# Mutating a nanobody against a bacterial DNA methyltransferase

The target is a DNA methyltransferase from the Terrabacteria group, possibly just one domain of it. All structures and binding effects here come from computation, not from experiments.

Target: MDRALAARMLEVVQDIPPGRVATYGDVAARAGSASPRFAGWVLAHLSDETTPWHRVIRADGRLVAALREEQSRRLRTEGVPVDDGRVDLAHYRLRE

Starting nanobody: QVQLQESGGGLVQAGGSLRLSCAAAGRTSRILVMGWFRQAPGKEREFVGTMLLDNDFTYYADSVKGRFIISRDNAKNTVYLQMNSLKPEDTAVYYCAAREGIPSAVKKKTYWGQGTQVTVSS

The predicted pose of the binder on its target:
Amino acid sequence: MDRALAARMLEVVQDIPPGRVATYGDVAARAGSASPRFAGWVLAHLSDETTPWHRVIRADGRLVAALREEQSRRLRTEGVPVDDGRVDLAHYRLRE
Amino acid sequence: QVQLQESGGGLVQAGGSLRLSCAAAGRTSRILVMGWFRQAPGKEREFVGTMLLDNDFTYYADSVKGRFIISRDNAKNTVYLQMNSLKPEDTAVYYCAAREGIPSAVKKKTYWGQGTQVTVSS
């Protein structure tokens, strides 16, 4: 496992403010990686209680099906609407 | 509420190949990760490899990397372990595992199969 890259990805995720979302591609790019799929693996296996994994979503704006209920609840608590498992990326995606 | 059934174990000569299957039944919609572990007699259960079901990303233990391949059949909720270039050291009971949630999630649950024996003769 690339420990340094995984740590950078977790740091990127930690910096996403409440009320905003990023895609897996955004996390990968900010960590210097071309692998959104590895970012997904990192969050699925290496998140801790402080990691705002719920703020990371798919490029099409959809939540991960297996996590949809809990992810929706956390996002809504932060003022991010979720409609039929989808977030409006145009309004809520993290800006540079 | 998830049942896992492994199949495909057996006896094989060193250098040979074997494919294990793991069929998941029950309330599978919340399963995030499926994977394989193994346990040789007198040793602790060790990680073999996992697949993140959302994007099919696979990750392997160093001891099997390049020889073992995890794949899935989306239509059947079945995950496979293709084992190539088998060595006597690969002899173990192989277990399928499925996990709901991420480590920090409120409702995290891991399910285990009953195991299937793989024996590699020299």
């Amino acid at each position: 496992m690339d420990r340094a890259l995984a740590a950078r990805m977790l740091e990127v995720v930690q910096d996403i403010p409440p009320g905003r979302v990023a895609t897996y591609g955004d996390v990968a790019a900010r960590a210097g990686s071309a692998s959104p799929r590895f970012a997904g693996w990192v969050l699925a296996h290496l998140s801790d209680e402080t990691t705002p994994w719920h703020r990371v979503i798919r490029a099409d704006g959809r939540l991960v099906a297996a996590l949809r209920e809990e992810q929706s609840r956390r996002l809504r608590t932060e003022g991010v609407p979720v409609d039929d498992g989808r977030v409006d990326l145009a309004h809520y995606r993290l800006r540079e | 509420q998830v049942q896992l059934q492994e199949s495909g174990g057996g006896l094989v000569q060193a250098g040979g190949s074997l494919r294990l299957s793991c069929a998941a039944a029950g309330r599978t919609s919340r399963i995030l990760v499926m994977g394989w572990f193994r346990q040789a007699p007198g040793k602790e259960r060790e990680f073999v490899g996992t697949m993140l079901l959302d994007n099919d990303f696979t990750y392997y233990a160093d001891s099997v990397k390049g020889r073992f391949i995890i794949s899935r059949d989306n239509a059947k909720n079945t995950v496979y372990l293709q084992m190539n270039s088998l060595k006597p050291e690969d002899t173990a009971v192989y277990y399928c595992a499925a996990r709901e949630g991420i480590p920090s999630a409120v409702k995290k649950k891991t399910y285990w199969g009953q195991g299937t024996q793989v024996t590699v003769s020299s």

Residues are numbered sequentially along each chain, not by an antibody scheme.

The starting design sits across the target helix spanning R37 to H45. From CDR1, L32 touches target A44, A66 and L67. From CDR2, F57 and Y59 pack on target W41, while D54 forms a salt bridge with target R58. CDR3 reaches target W53 and the loop at D48 and E49.

Every mutation is in the nanobody, and each mutant is compared with the reference, the best design so far.

## D54E, I102F and P103Q

D54 pairs with target R58, I102 packs on target W53 and L67, and P103 rests on target H45. What happens when all three change?

Result: Predicted affinity decreases sharply. E54 keeps the salt bridge, F102 adds target L43 and A44, and Q103 makes a backbone hydrogen bond to A44. Binder L52 loses A44, but the contacts do not explain so large a drop.

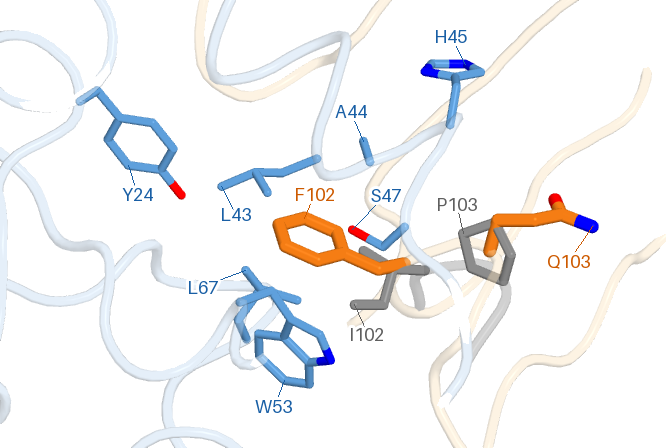
I102F and P103Q near target A44, H45 and W53, with old side chains gray, new ones orange and target residues blue. Throughout, dashed lines are the polar contacts of just the one model drawn; the text follows the consensus of the predictions, so the two can differ.

## T50R and G101D

T50 in CDR2 hydrogen-bonds to target W41, and G101 in CDR3 grazes target L67. How do charges fare here?

Result: The predicted effect is strongly negative, with no reliable binding pose. Arginine may be too long for the space beside W41, or aspartate may suit the hydrophobic L67 poorly.

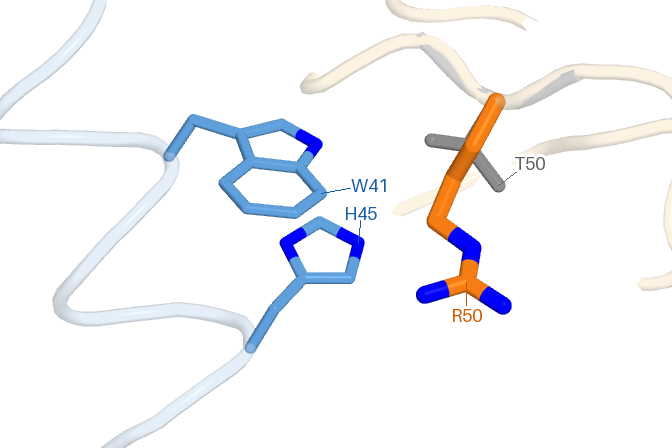
T50R near target W41 and H45, overlaid on the reference pose.

## I102F

I102 lies against target W53 and L67. What does an aromatic ring do here on its own?

Result: This mutant is predicted to bind more weakly. F102 adds target L43 and A44, but binder L52 loses A44 and binder N55 loses its hydrogen bond to target R37. In this setting, the ring may nudge CDR2 out of place.

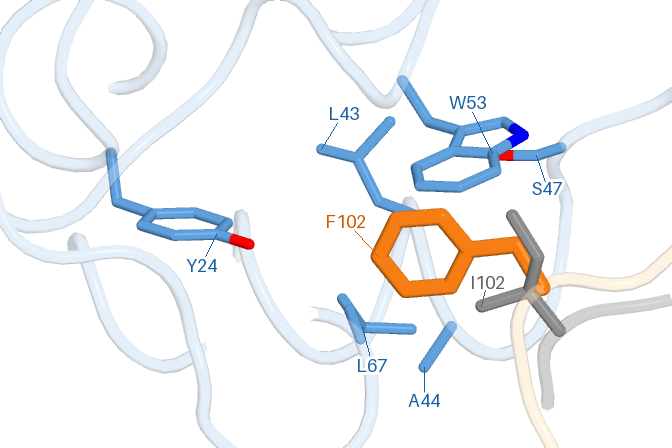
I102F among target L43, A44, W53 and L67.

## I31T and I102V

I31 in CDR1 only brushes target A66, while I102 contacts target W53 and L67. What comes of shrinking both?

Result: Predicted affinity increases, and this mutant becomes the reference. T31 stays marginal, while V102 keeps both partners and adds target S47. Binder T50 gains a hydrogen bond to target H45, and binder Y59 gains one to the target D2 backbone. The nanobody may settle better, though neither mutation can be credited alone.

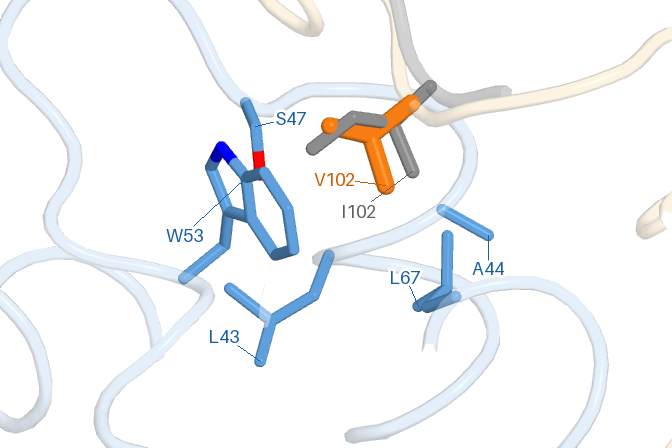
I102V beside target S47, W53 and L67.

## S29F, T50G and L52D

S29 skims target A65 and A66, T50 hydrogen-bonds to target W41 and H45, and L52 packs on target G40. How does the design take these three replacements?

Result: The modelled interface deteriorates badly, leaving no dependable pose. Glycine cannot make threonine's side-chain hydrogen bonds, and aspartate puts a charge where leucine covered the helix. Either could be costly, as could the bulk of F29.

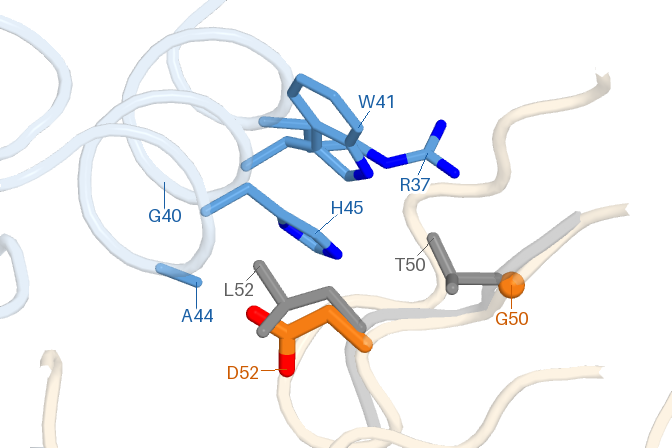
L52D and T50G near target G40, W41 and H45, overlaid on the reference pose.

## L52N and V102P

L52 covers target G40, and V102 touches target S47, W53 and L67. What do an amide and a proline bring?

Result: Predicted binding is much weaker, and the pose is uncertain. Asparagine offers less hydrophobic surface than leucine, while proline restricts the backbone and may reshape CDR3.

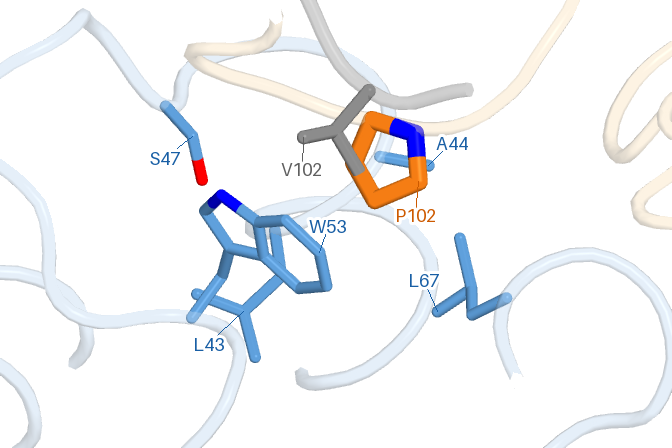
V102P near target S47, W53 and L67.

## F57P and V102P

F57 packs on target R37, F38 and W41, while V102 sits by target W53 and L67. What if both become proline?

Result: Predicted affinity falls steeply, with no convincing pose. Removing the ring from an aromatic cluster is a plausible cause. V102P is shared with the previous mutant, so it is also suspect.

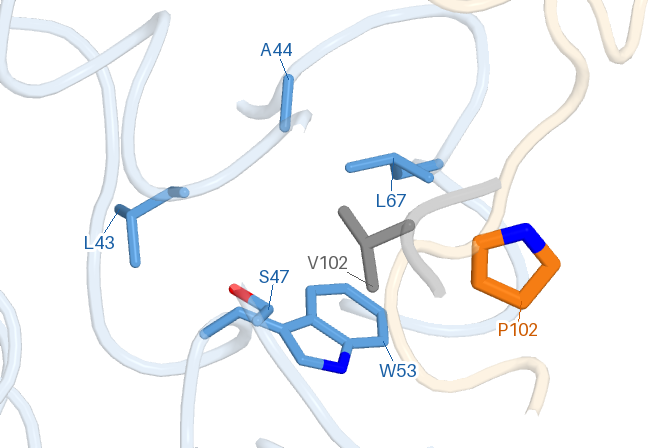
V102P with target L43, A44, W53 and L67.

## P103Q

P103 in CDR3 leans on target H45. What does glutamine do as the only change?

Result: The modelled interface improves, and P103Q joins the reference. Q103 keeps the H45 contact and adds a backbone-to-backbone hydrogen bond with target A44. Proline lacks a backbone NH, so the gain may come from supplying that donor or from relaxing the loop.

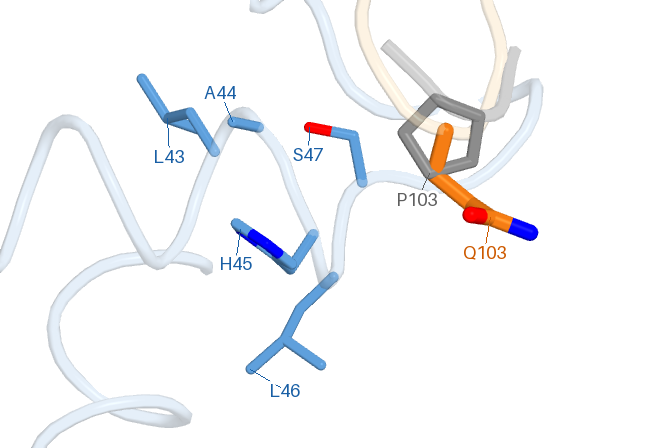
P103Q beside target A44 and H45.

## N55R, F57Y and A105L

N55 and F57 both contact target R37, and A105 in CDR3 lightly touches target E70 and R74. How do three larger side chains fare?

Result: The predicted effect is heavily negative, and no trustworthy pose emerges. R55 may be repelled by target R37 and R58, although crowding from the new hydroxyl or leucine is also possible.

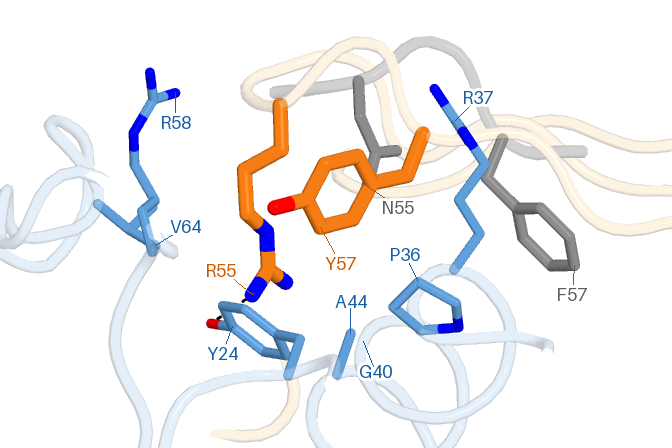
F57Y and N55R near target R37, G40 and R58.

## D54E and V102F

D54 contacts target R58 and V64, and V102 now packs on target A44, W53 and L67. What follows from enlarging both?

Result: Predicted affinity decreases. E54 preserves its contacts and F102 adds target L43, but binder Q103 loses both its hydrogen bond to target A44 and its packing on H45. The loop may be shifting to accommodate the changes.

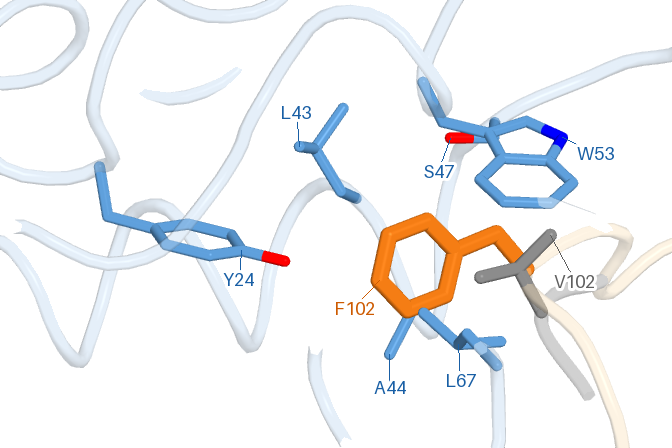
V102F among target L43, A44, W53 and L67.

## V102F

V102 nestles against target A44, W53 and L67. How does phenylalanine behave with D54 left alone?

Result: Predicted binding is weaker here too. F102 adds target L43 with no contacts lost, so contacts alone do not explain it. The ring may fit awkwardly when it points toward L43 and L67.

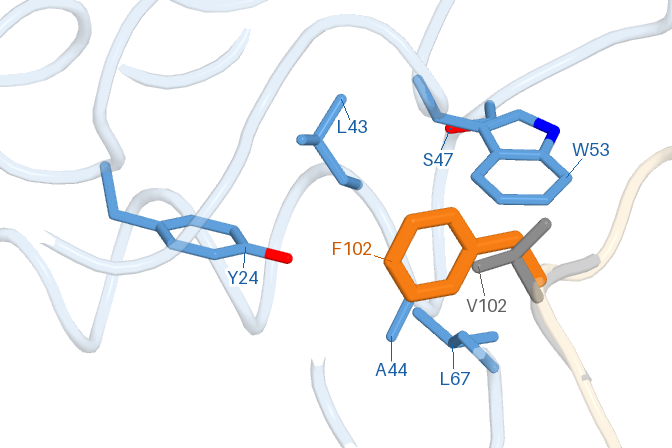
V102F near target Y24, L43, W53 and L67.

## D54R and S104G

D54 pairs with target R58, and S104 packs on target S47 and D48, hydrogen-bonding to the latter's backbone. What do a charge reversal and a glycine do?

Result: The mutant is predicted to bind far more weakly, without a credible pose. R54 would face another positive charge, while glycine may loosen CDR3. Both could contribute.

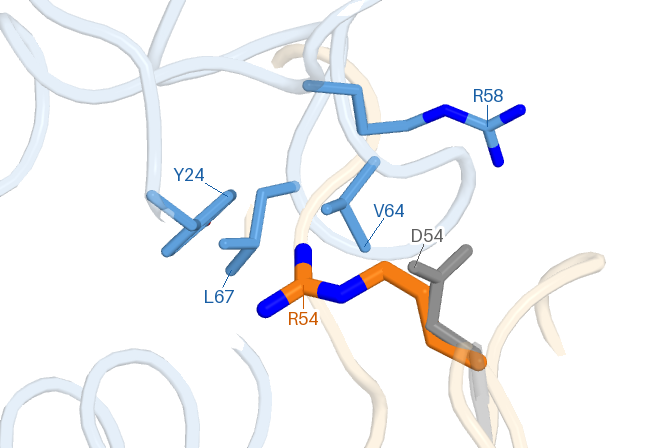
D54R near target R58 and V64, overlaid on the reference pose.

## V33N

V33 in CDR1 packs on target H45. How does a polar side chain of similar size compare?

Result: Predicted affinity drops sharply and the pose shifts. N33 hardly reaches H45, binder T50 loses both hydrogen bonds, and framework F47 leaves target W41. An amide seems poorly accommodated here, disturbing the neighboring contacts.

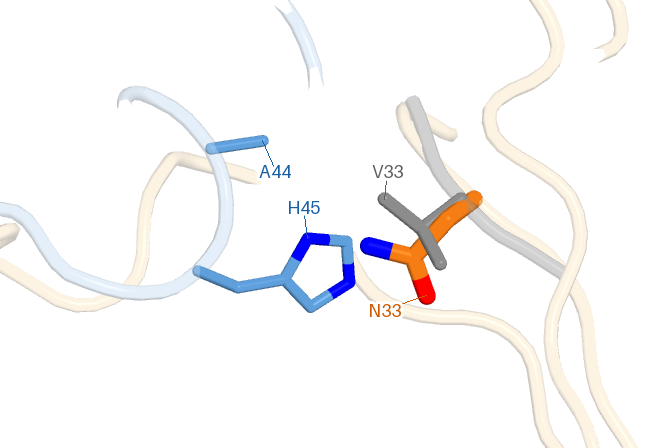
V33N beside target A44 and H45.

## V33A, V102F and K108P

V33 touches target H45, V102 packs on target A44, W53 and L67, and K108 in CDR3 has no lasting partner. What does this combination do?

Result: Predicted binding is stronger, and all three mutations enter the reference. F102 now lies against target S47, D48, E49 and W53, away from L43 and L67. Binder R99 gains a hydrogen bond to the target H45 backbone, while binder Q103 loses its A44 and H45 contacts.

A33 makes little contact and P108 none that persists. Since V102F alone was unfavorable, one or both probably let CDR3 place the ring differently.

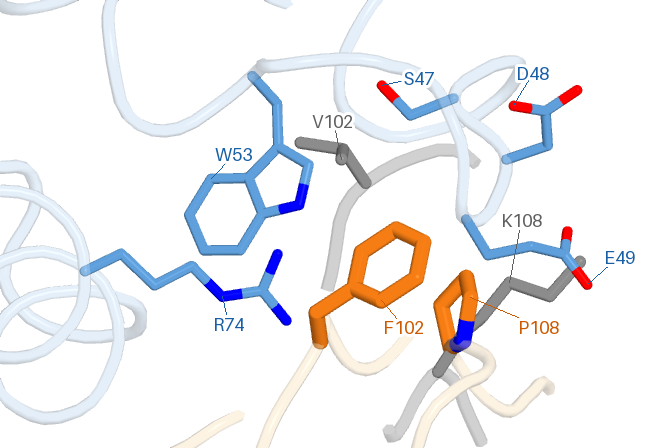
V102F and K108P near target S47, D48, E49 and W53, with the previous binder overlaid on the new pose.

## Y59L

Y59 in CDR2 packs on target M1, F38 and W41 and hydrogen-bonds to the D2 backbone. How does leucine compare?

Result: The predicted effect is negative. L59 retains M1 and W41 but loses F38 and the hydrogen bond, suggesting that tyrosine's ring and hydroxyl are both useful.

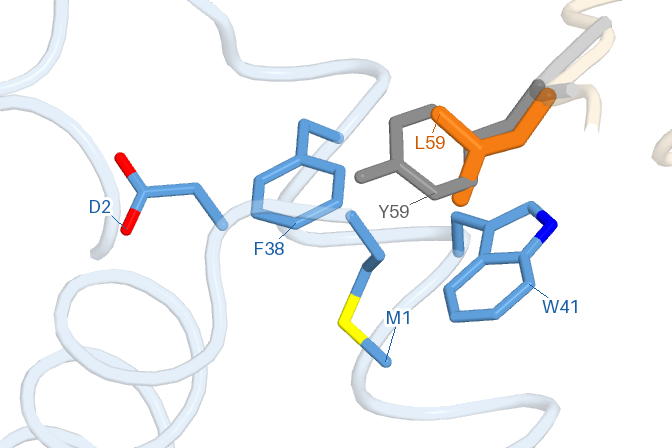
Y59L near target M1, D2, F38 and W41.

## N55Y and P108Y

N55 rests on target R37, while P108 has no steady partner. What do two tyrosines do?

Result: The modelled interface deteriorates greatly. Y55 trades R37 for target R58. Y108 packs on target A44 and S47 and hydrogen-bonds to the L43 backbone, while binder F102 loses S47. The tyrosines may intrude on sites that binder D54 and F102 already use.

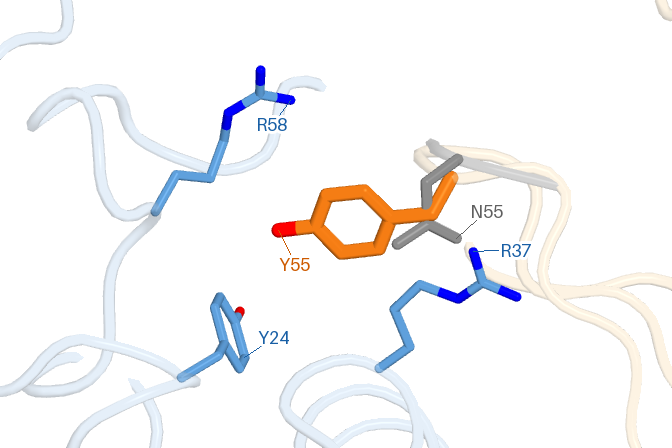
N55Y near target R37 and R58.

## What this target wants

The best design carries I31T, V33A, I102F, P103Q and K108P, and is predicted to bind far more tightly than the start, with a confidently modelled interface.

Final nanobody: QVQLQESGGGLVQAGGSLRLSCAAAGRTSRTLAMGWFRQAPGKEREFVGTMLLDNDFTYYADSVKGRFIISRDNAKNTVYLQMNSLKPEDTAVYYCAAREGFQSAVKPKTYWGQGTQVTVSS

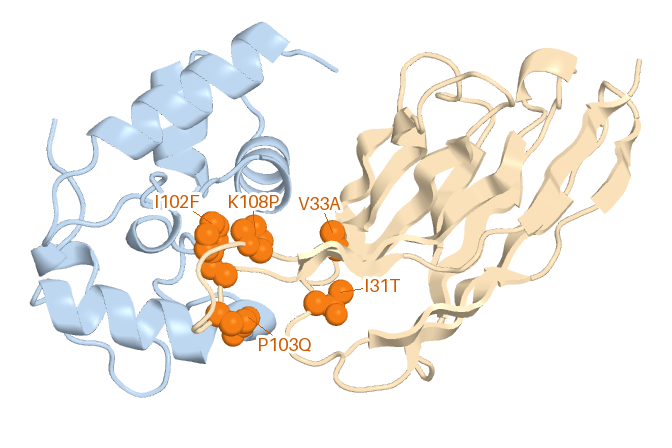
The final complex, with the target pale blue, the binder pale orange and changed side chains as orange spheres.

The predictions favor keeping CDR2 intact: aromatic F57 and Y59 against target F38 and W41, hydrophobic L52 over G40, small polar T50 bonding to W41 and H45, compact N55 by R37, and acidic D54 facing R58. Of these, only Y59 was tested alone. Binder L32 adds packing on target A44 and L67, and binder R30 pairs with target E69.

In CDR3, the models favor R99 bonding to the backbone of target A44 and H45, glutamine over proline at 103, and a hydrophobic residue at 102 against target W53. Phenylalanine there is favored only alongside A33 and P108, where it lies along the target's S47 to E49 loop.

The predictions argue against asparagine at 33 and leucine at 59. Less certainly, because these came in combinations, they also disfavor proline at 57 or 102, charges at 50 or 52, and positive or bulky residues facing the target's arginines.